Biochemist: The target is cofilin from Phanerochaetaceae: MSSGVSVADECITVYQELMRRRHKYVVFGLNAQFTEIVVLKKSEEQDYEVFLKEFPPDQCRWAVYDLEYSTDDGGKRNKVVFVYWSPGNSSVKQRMVYSASSNTFKARLGVALEVQGNDEDDLEFVNGESPCLPTYDKI

The starting design is a 66-residue minibinder: GSMSEREMLDFFYENDDAFDEMDRILKDGYDEDAIEEAFRIFEDIFKDHPDDLEKLKDLFYKVIRR

Modelled complex:
């Protein structure tokens, strides 16, 4: 058993598959021992409301979502949004471990755009607004 | 200095029972007496390392404020 939190190889593999548009979204979480970040679900479901149901009110999650948007010239673009879900009804231990792990996980994946959700209204921001053009914020 | 992010993650793993007890104490809310009782668990662990206890408290307050 390794010390600290690790990122399972599958997390990297399925994230790369999403970057090649083979998944619409992927959900991640810690294993039961809080030692490793693992893939919990990968999905082709296009409806954003289905994606929102992946975020339980009493458990933390991470996710990546391949958000499609329209540009001013009528073209279509995609932007990968990283979601960090940390609801107030989850345990203190879980929230602290997820909070402490998030920067390492983001860096390991190489994500550019993050949204944090503490309740469902926080994630409605992504659904109800066209995202801005990506700002480069790699560490 | 104080614990790095990786050292803090190792601390979570090595002290699982203490964090389970913290969750039990805080089950009904975050009033000041409950928070004080919860952090009493860690006082012996950090008696010679007050900066590390402070970092743990900072992380705690970061997560409960959200």
């Amino acid at each position: 058993m390794s010390s600290g939190v690790s990122v399972a190889d599958e997390c990297i593999t399925v994230y790369q598959e999403l970057m090649r548009r083979r998944h619409k979204y992927v959900v991640f979480g810690l294993n039961a021992q809080f030692t490793e970040i693992v893939v919990l679900k990968k999905s082709e479901e296009q409806d954003y409301e289905v994606f929102l149901k992946e975020f339980p009110p009493d458990q933390c999650r991470w996710a990546v979502y391949d958000l499609e948007y329209s540009t001013d010239d009528g073209g279509k673009r995609n932007k990968v949004v990283f979601v960090y879900w940390s609801p107030g009804n989850s345990s203190v231990k879980q929230r602290m471990v997820y909070s402490a792990s998030s920067n390492t996980f983001k860096a390991r994946l190489g994500v550019a755009l993050e949204v944090q959700g503490n309740d469902e209204d926080d994630l409605e921001f992504v659904n109800g607004e066209s995202p801005c053009l990506p700002t480069y914020d790699k560490i | 200095g104080s614990m790095s992010e990786r050292e803090m993650l190792d601390f979570f793993y090595e002290n699982d029972d203490a964090f389970d007890e913290m969750d039990r104490i805080l089950k009904d809310g975050y009033d000041e007496d409950a928070i004080e009782e919860a952090f009493r668990i860690f006082e012996d662990i950090f008696k010679d390392h007050p900066d590390d206890l402070e970092k743990l408290k900072d992380l705690f307050y970061k997560v409960i404020r959200r």

Where do the two meet?

Structural biologist: All the structures and outcomes here are computed predictions, with no assay behind them. The site centres on a cofilin helix carrying V92, K93, R95, M96, V97 and A100. Binder F12, F19, L56, L59, F60 and V63 surround target M96, while binder D16 and D20 form salt bridges with target K93. The binder's first helix also reaches cofilin's N-terminal loop, and its last residue lies against target Q116.

Biochemist: What does V63L do, in the binder's fourth helix?

Structural biologist: It is predicted to destabilize the complex severely. Binder V63 rests against target R95 and M96, and its backbone hydrogen-bonds to R95. With leucine, the binder cannot be placed reliably. Both side chains are hydrophobic, so the difficulty may be leucine's extra length or different branching.

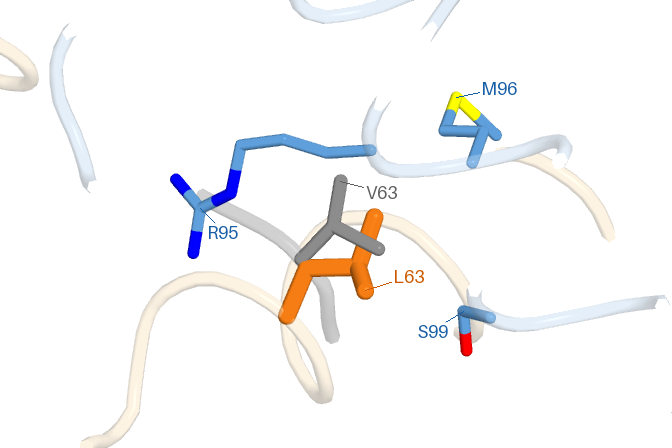
V63L beside target R95, M96 and S99, with the old side chain in gray, the new one in orange and target residues in blue. Each close-up shows one of several predicted models, with close polar atoms joined by dashes; the discussion ignores those that don't recur across predictions.

Biochemist: And D23L/L56I?

Structural biologist: Computed binding goes down sharply, and no dependable arrangement emerges. Binder D23, in helix 2, touches target S91 and hydrogen-bonds to the backbone of V92 and K93, which a leucine side chain cannot do. That is a plausible cause, but L56I also reshapes a contact with target M96.

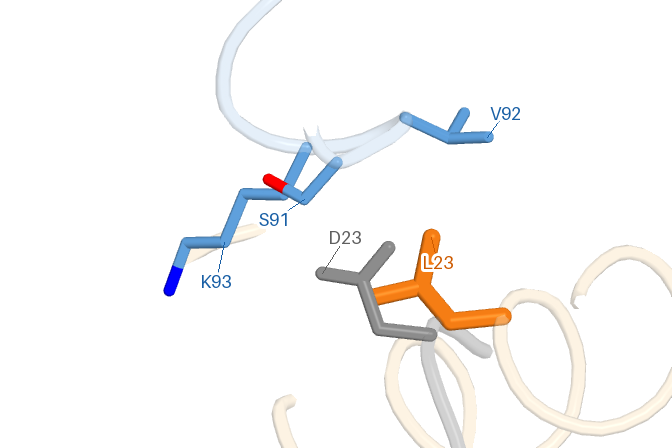
D23L with target S91, V92 and K93.

Biochemist: How does L9Q/F12M/D23L fare?

Structural biologist: This candidate is also predicted to be far less stable, with its position unresolved. Binder L9 originally meets target V5 and A100, and binder F12 covers target M96 and V97. Glutamine brings polarity to that patch, methionine replaces a ring, and the aspartate's hydrogen bonds are again unavailable. Their separate costs are unknown.

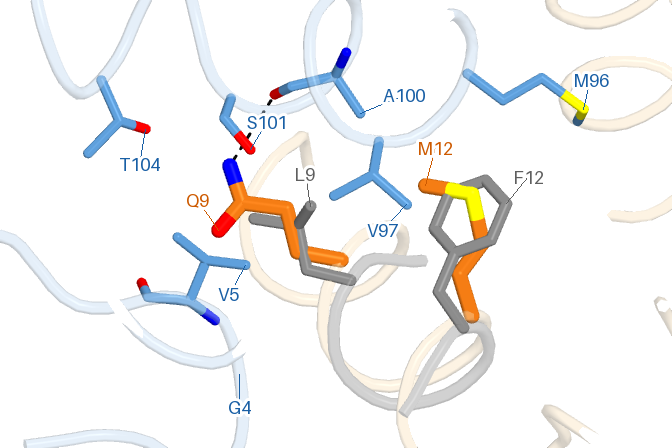
L9Q/F12M near target V5, M96, V97 and A100.

Biochemist: What about F12E/F60V/I64A?

Structural biologist: Computed binding falls steeply, leaving no trustworthy structure. F12E puts a charge where the binder met target M96 and V97. F60V shrinks a side chain covering target V92 and M96, and I64A trims one that only grazes target R95. Together they probably undo the hydrophobic enclosure of M96.

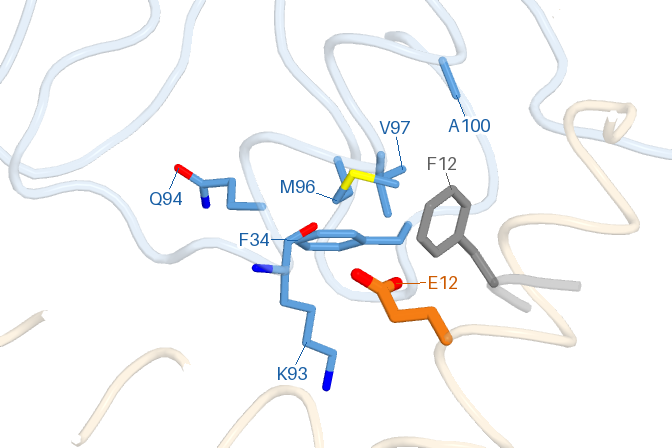
F12E among target F34, K93, M96 and V97.

Biochemist: What happens with R66Q, at the binder's C-terminus?

Structural biologist: It is predicted to stabilize the complex, and it becomes the running best. Arginine simply lies against target Q116, whereas glutamine hydrogen-bonds to target S86 and Q116. A shorter, neutral amide that can both donate and accept hydrogen bonds seems well matched to this polar edge.

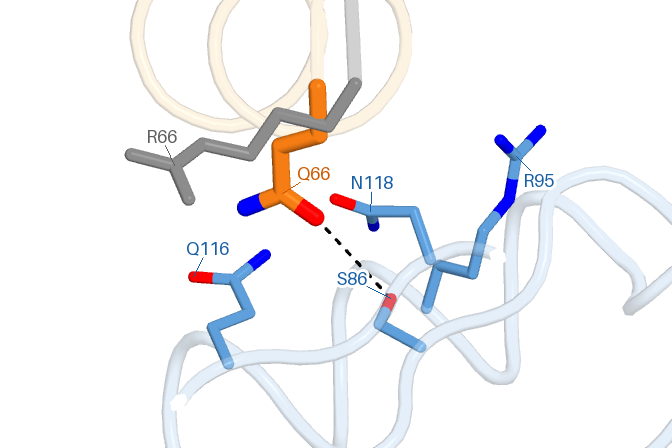
R66Q with target S86, R95, Q116 and N118.

Biochemist: On that background, what does F12N/L26A do?

Structural biologist: It brings a large drop in computed binding. Binder N12 gives up the phenylalanine's contacts with target M96 and V97, instead hydrogen-bonding to the target F34 backbone and, through its own backbone, to target K93. Position 26 only brushes cofilin either way. The binder shifts, bringing its F11 onto target V97 but pulling its L9 off target G4, V5 and A100. The new hydrogen bonds apparently cannot repay the lost hydrophobic burial.

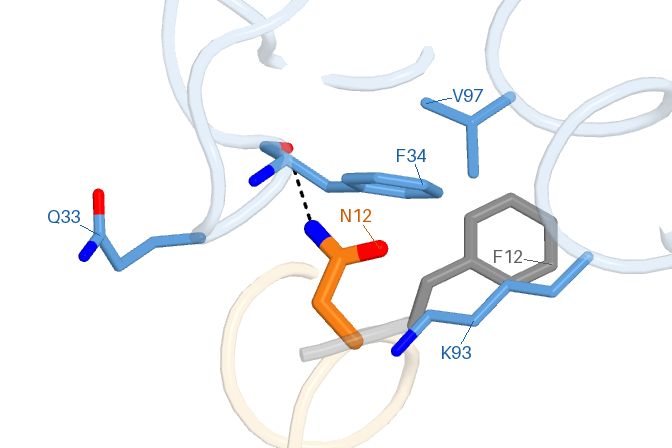
F12N near target Q33, F34, K93 and V97, with the old binder laid onto the new pose.

Biochemist: And R6K, in helix 1?

Structural biologist: Computed binding is essentially unchanged, so R6 stays. Lysine keeps the positive charge and the contact with target S3. It also reaches target G4, with no evident benefit.

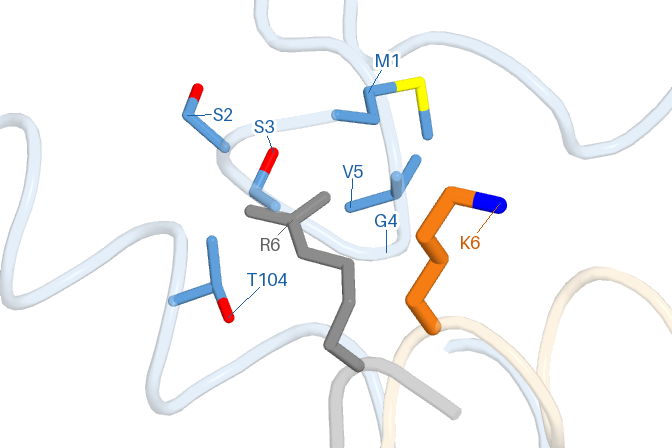
R6K beside target S2, S3, G4 and V5.

Biochemist: What about D16E/K62T?

Structural biologist: The pair is predicted to destabilize the complex. Binder E16 loses the salt bridge that aspartate made with target K93, and binder T62 loses lysine's faint contact with target S99. Elsewhere, binder Y13 and M22 gain contacts while L9 leaves target A100. The acid's length may matter as well as its charge, although the mutations are not separated.

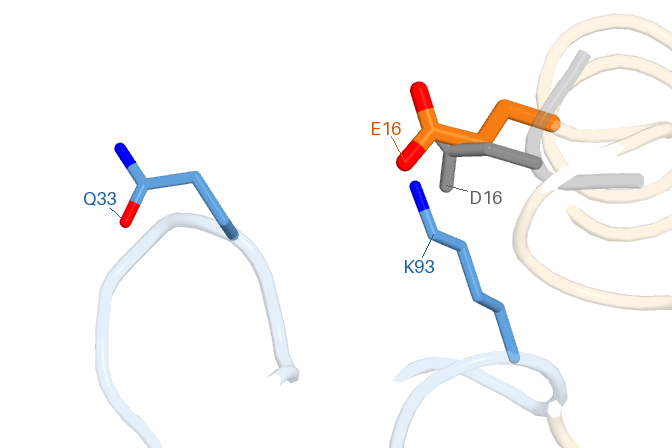
D16E with target Q33 and K93.

Biochemist: What does reversing a charge with R6E do?

Structural biologist: Predicted stability stays about level, and the running best stands. Glutamate touches target S3 just as arginine does. With arginine, lysine and glutamate all comparable, charge seems unimportant here in this arrangement.

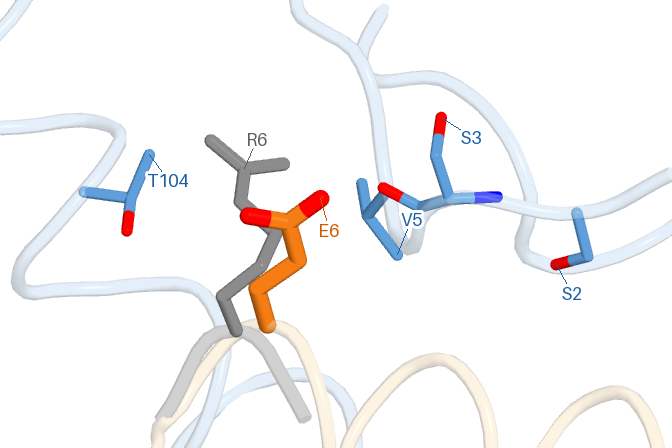
R6E near target S2, S3, V5 and T104.

Biochemist: And F60D/I64L, in helix 4?

Structural biologist: Computed binding goes down a long way, and the binder finds no convincing placement. Binder F60 covers target V92 and M96, while binder I64 scarcely reaches target R95. I suspect the aspartate, because burying a carboxylate against nonpolar side chains is costly, but I64L could contribute.

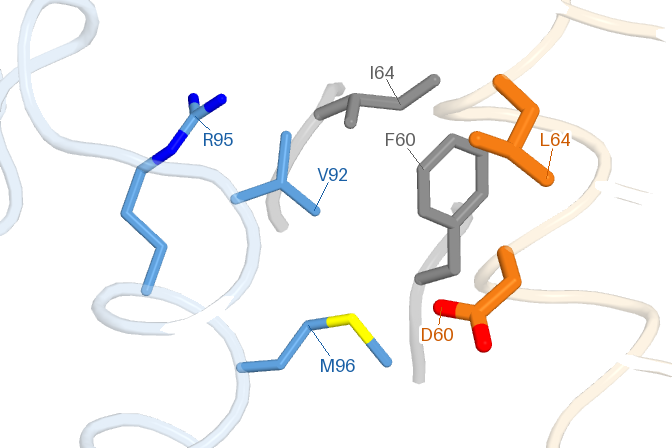
F60D/I64L laid onto the earlier design's pose, beside target V92, R95 and M96.

Biochemist: How about L9W/F60D/Q66R?

Structural biologist: Strong destabilization is predicted, again without a reliable structure. Tryptophan adds bulk where binder L9 fits against target G4, V5 and A100, and Q66R removes the amide bonded to target S86 and Q116. Every candidate replacing binder F60 has fared badly, which suggests its ring matters, though each carries other mutations.

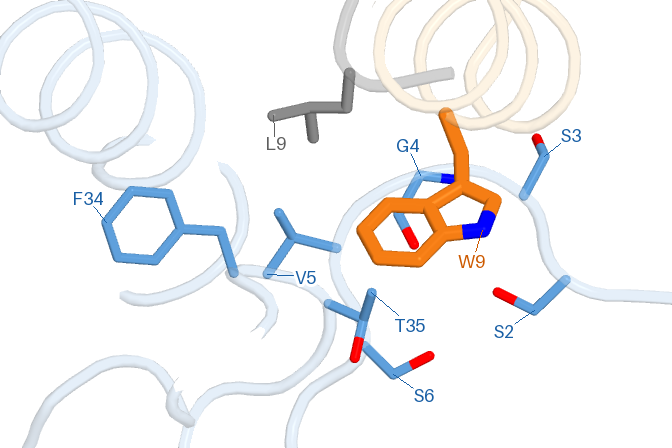
L9W laid onto the earlier design's pose, near target S3, G4, V5 and F34.

Biochemist: What does F12M/Y13G give?

Structural biologist: Computed binding goes up, and both mutations join R66Q in the running best. Binder M12 preserves the contacts with target M96 and V97, as a flexible hydrophobic side chain can. Binder G13, in the loop after helix 1, loses tyrosine's contact with target T35. These contacts don't explain the gain. Still, methionine is tolerated here, so the earlier loss with L9Q/F12M/D23L may owe more to its companions.

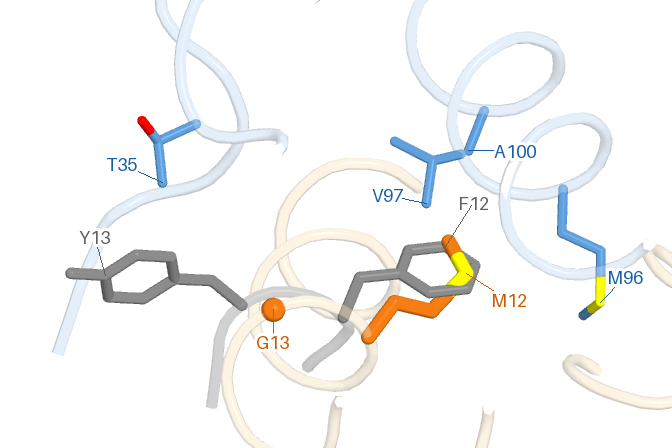
F12M/Y13G with target T35, M96, V97 and A100.

Biochemist: And S4T, near the binder's N-terminus?

Structural biologist: It makes no appreciable difference to predicted stability and is not kept. Neither serine nor threonine has a lasting contact with cofilin, so the added methyl group presumably has nothing to engage.

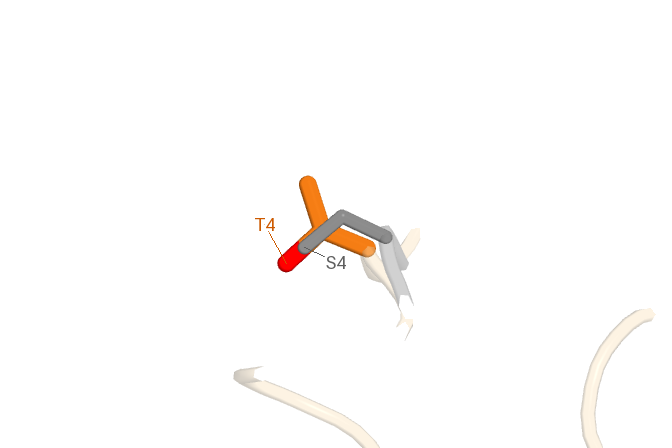
S4T, with no target residue close enough to be drawn.

Biochemist: What about E14D/Q66E?

Structural biologist: Computed binding holds roughly steady, so neither is carried forward. Binder position 14 makes no persistent target contact with either acid. In the running best, Q66 hydrogen-bonds to target S86, Q116 and N118, and glutamate keeps only the bond to Q116. The others may therefore be dispensable.

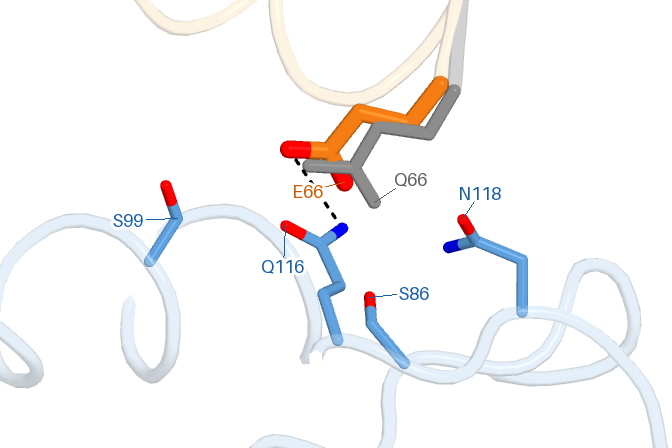
Q66E beside target S86, S99, Q116 and N118.

Biochemist: How does S4T/E5L/K27E compare?

Structural biologist: This candidate is predicted to stabilize the complex and becomes the running best. Binder E5 had hydrogen-bonded to target N103. Leucine instead nestles against target M1, S3 and V97, and its backbone pairs with that of target S2. Binder T4 now touches target S2 and G4, while binder E27 stays out of the interface.

The binder also shifts. Its R6 gains a backbone-to-backbone hydrogen bond with target S3 and contacts with target G4 and T35, as its L9 leaves target V5, V97 and A100. Leucine may favor this closer hold on cofilin's N-terminal loop, but the gain belongs to the three mutations together.

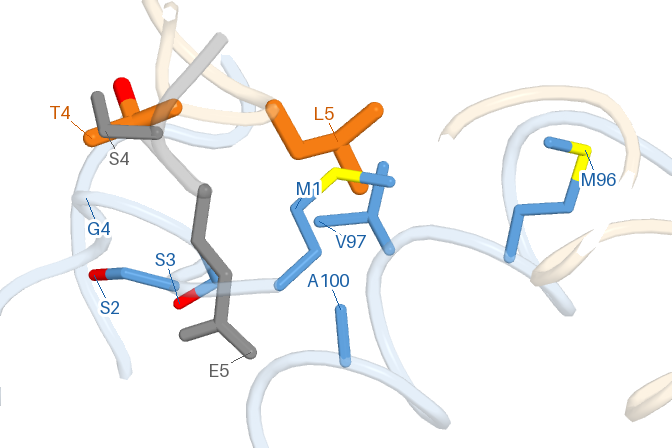
S4T/E5L near target M1, S2, S3, G4 and V97, with the old binder laid onto the new pose.

Biochemist: From there, what does L9F/N15H do?

Structural biologist: Computed binding goes down. Binder L9 now lies against target K93, whereas phenylalanine occupies the patch formed by target G4, V5, V97 and A100. Binder position 15 has no regular partner on cofilin either way. Binder T4 loses its contacts, and L5 loses its backbone bond to target S2. The ring seems to compete with the hold on the N-terminal loop.

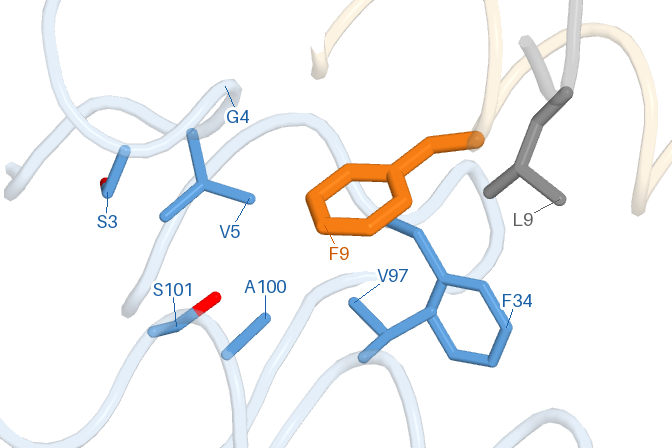
L9F with target G4, V5, V97 and A100.

Biochemist: And E43L/Q66R?

Structural biologist: The predicted complex is much less stable. Binder position 43, in helix 3, remains outside the interface. Binder R66 trades glutamine's hydrogen bond to target Q116 for one to N118 and a salt bridge with target D122. But the binder moves, and at its other end the T4 contacts and the L5 backbone bond disappear. A new salt bridge may not offset that rearrangement, and an indirect effect of E43L remains possible.

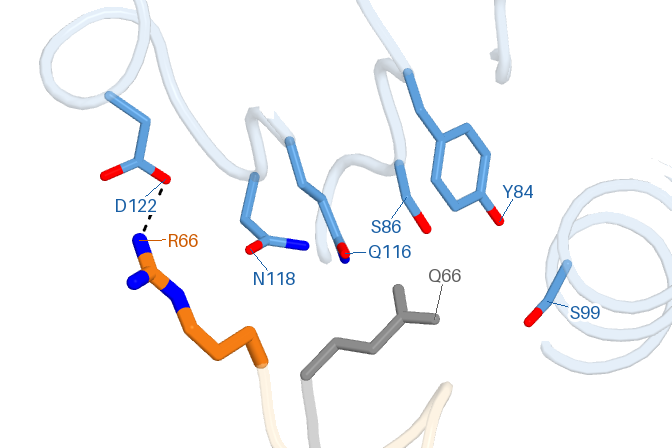
Q66R among target S86, Q116, N118 and D122.

Biochemist: What happens with L5Q?

Structural biologist: It lowers computed binding. Binder Q5 touches target A100, abandoning leucine's contacts with target M1, S3 and V97 and the backbone bond to S2. The binder slides, returning its L9 to target V97 and A100, while its T4 loses contact and its R6 loses the backbone bond to target S3. This single mutation supports the idea that leucine anchors the arrangement along the loop.

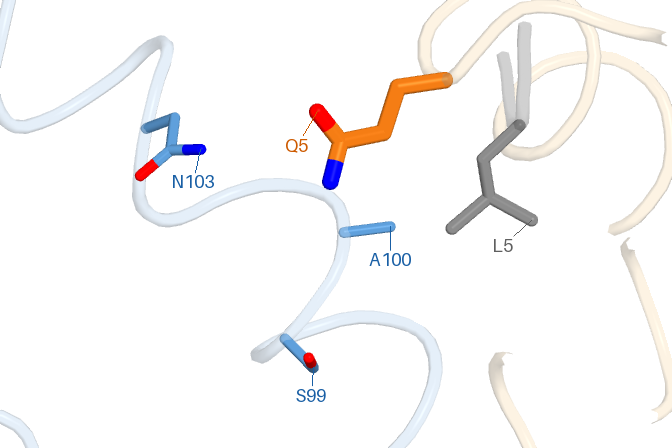
L5Q near target S99, A100 and N103, with the old binder laid onto the new pose.

Biochemist: What about L5F/K62P?

Structural biologist: These mutations are predicted to destabilize the complex greatly. Binder F5 still reaches target V97, but otherwise moves to target G4 and V5, with its backbone bonded to S3 in place of S2. The binder repositions, and its R6 loses its own bond to target S3. Binder P62 loses the light touch on target S99 and, lacking a backbone amide hydrogen, may distort helix 4. Either the larger ring or the proline could be responsible.

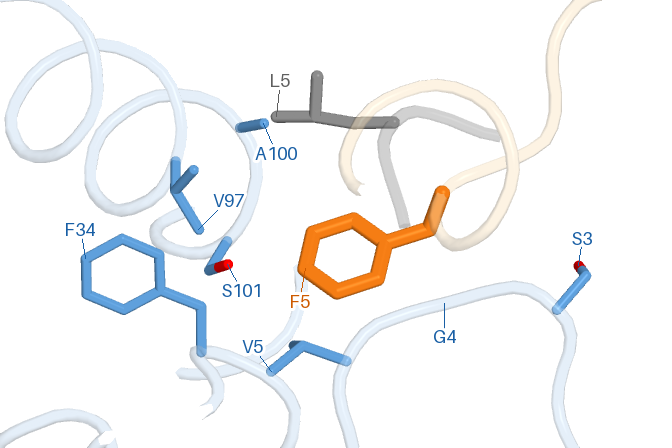
L5F beside target S3, G4, V5 and V97.

Biochemist: Which design is best overall?

Structural biologist: The one carrying S4T/E5L/F12M/Y13G/K27E/R66Q. Its computed binding is far better than the starting design's, and its interface is predicted with confidence. Its sequence is: GSMTLREMLDFMGENDDAFDEMDRILEDGYDEDAIEEAFRIFEDIFKDHPDDLEKLKDLFYKVIRQ

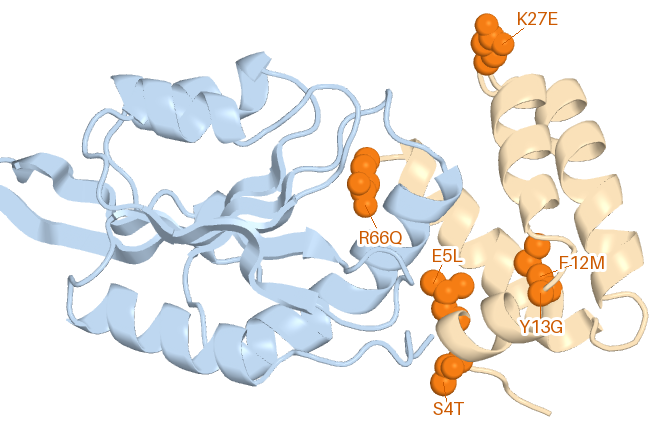
The whole final complex, with cofilin in pale blue, the binder in pale orange and side chains that differ from the start as orange spheres.

Biochemist: So what does this target want from a binder?

Structural biologist: The predictions favor a closely fitted hydrophobic face over target V92 and M96, supplied by binder M22, L56, L59, F60 and V63. Around it, binder D16 pairs with target K93, which binder L9 and F19 also touch. Binder D23 hydrogen-bonds to the target V92 backbone, and binder Y30 to target R95.

At one end, they favor leucine at binder position 5, between target M1 and V97, with T4 alongside and the backbones of L5 and R6 bonded to cofilin's N-terminal loop. At the other, they favor a hydrogen-bonding partner for target Q116 at position 66, where glutamine is preferred to arginine and glutamate appears comparable to glutamine.

They disfavor leucine at binder position 63 and glutamine at 5. Less directly, because the mutations come in groups, they argue against a small or charged residue at 60, a polar one at 12, an aromatic one at 9, proline in helix 4, and replacing D16 or D23. Added contacts do little for predicted binding when they displace the ones that hold the binder in position.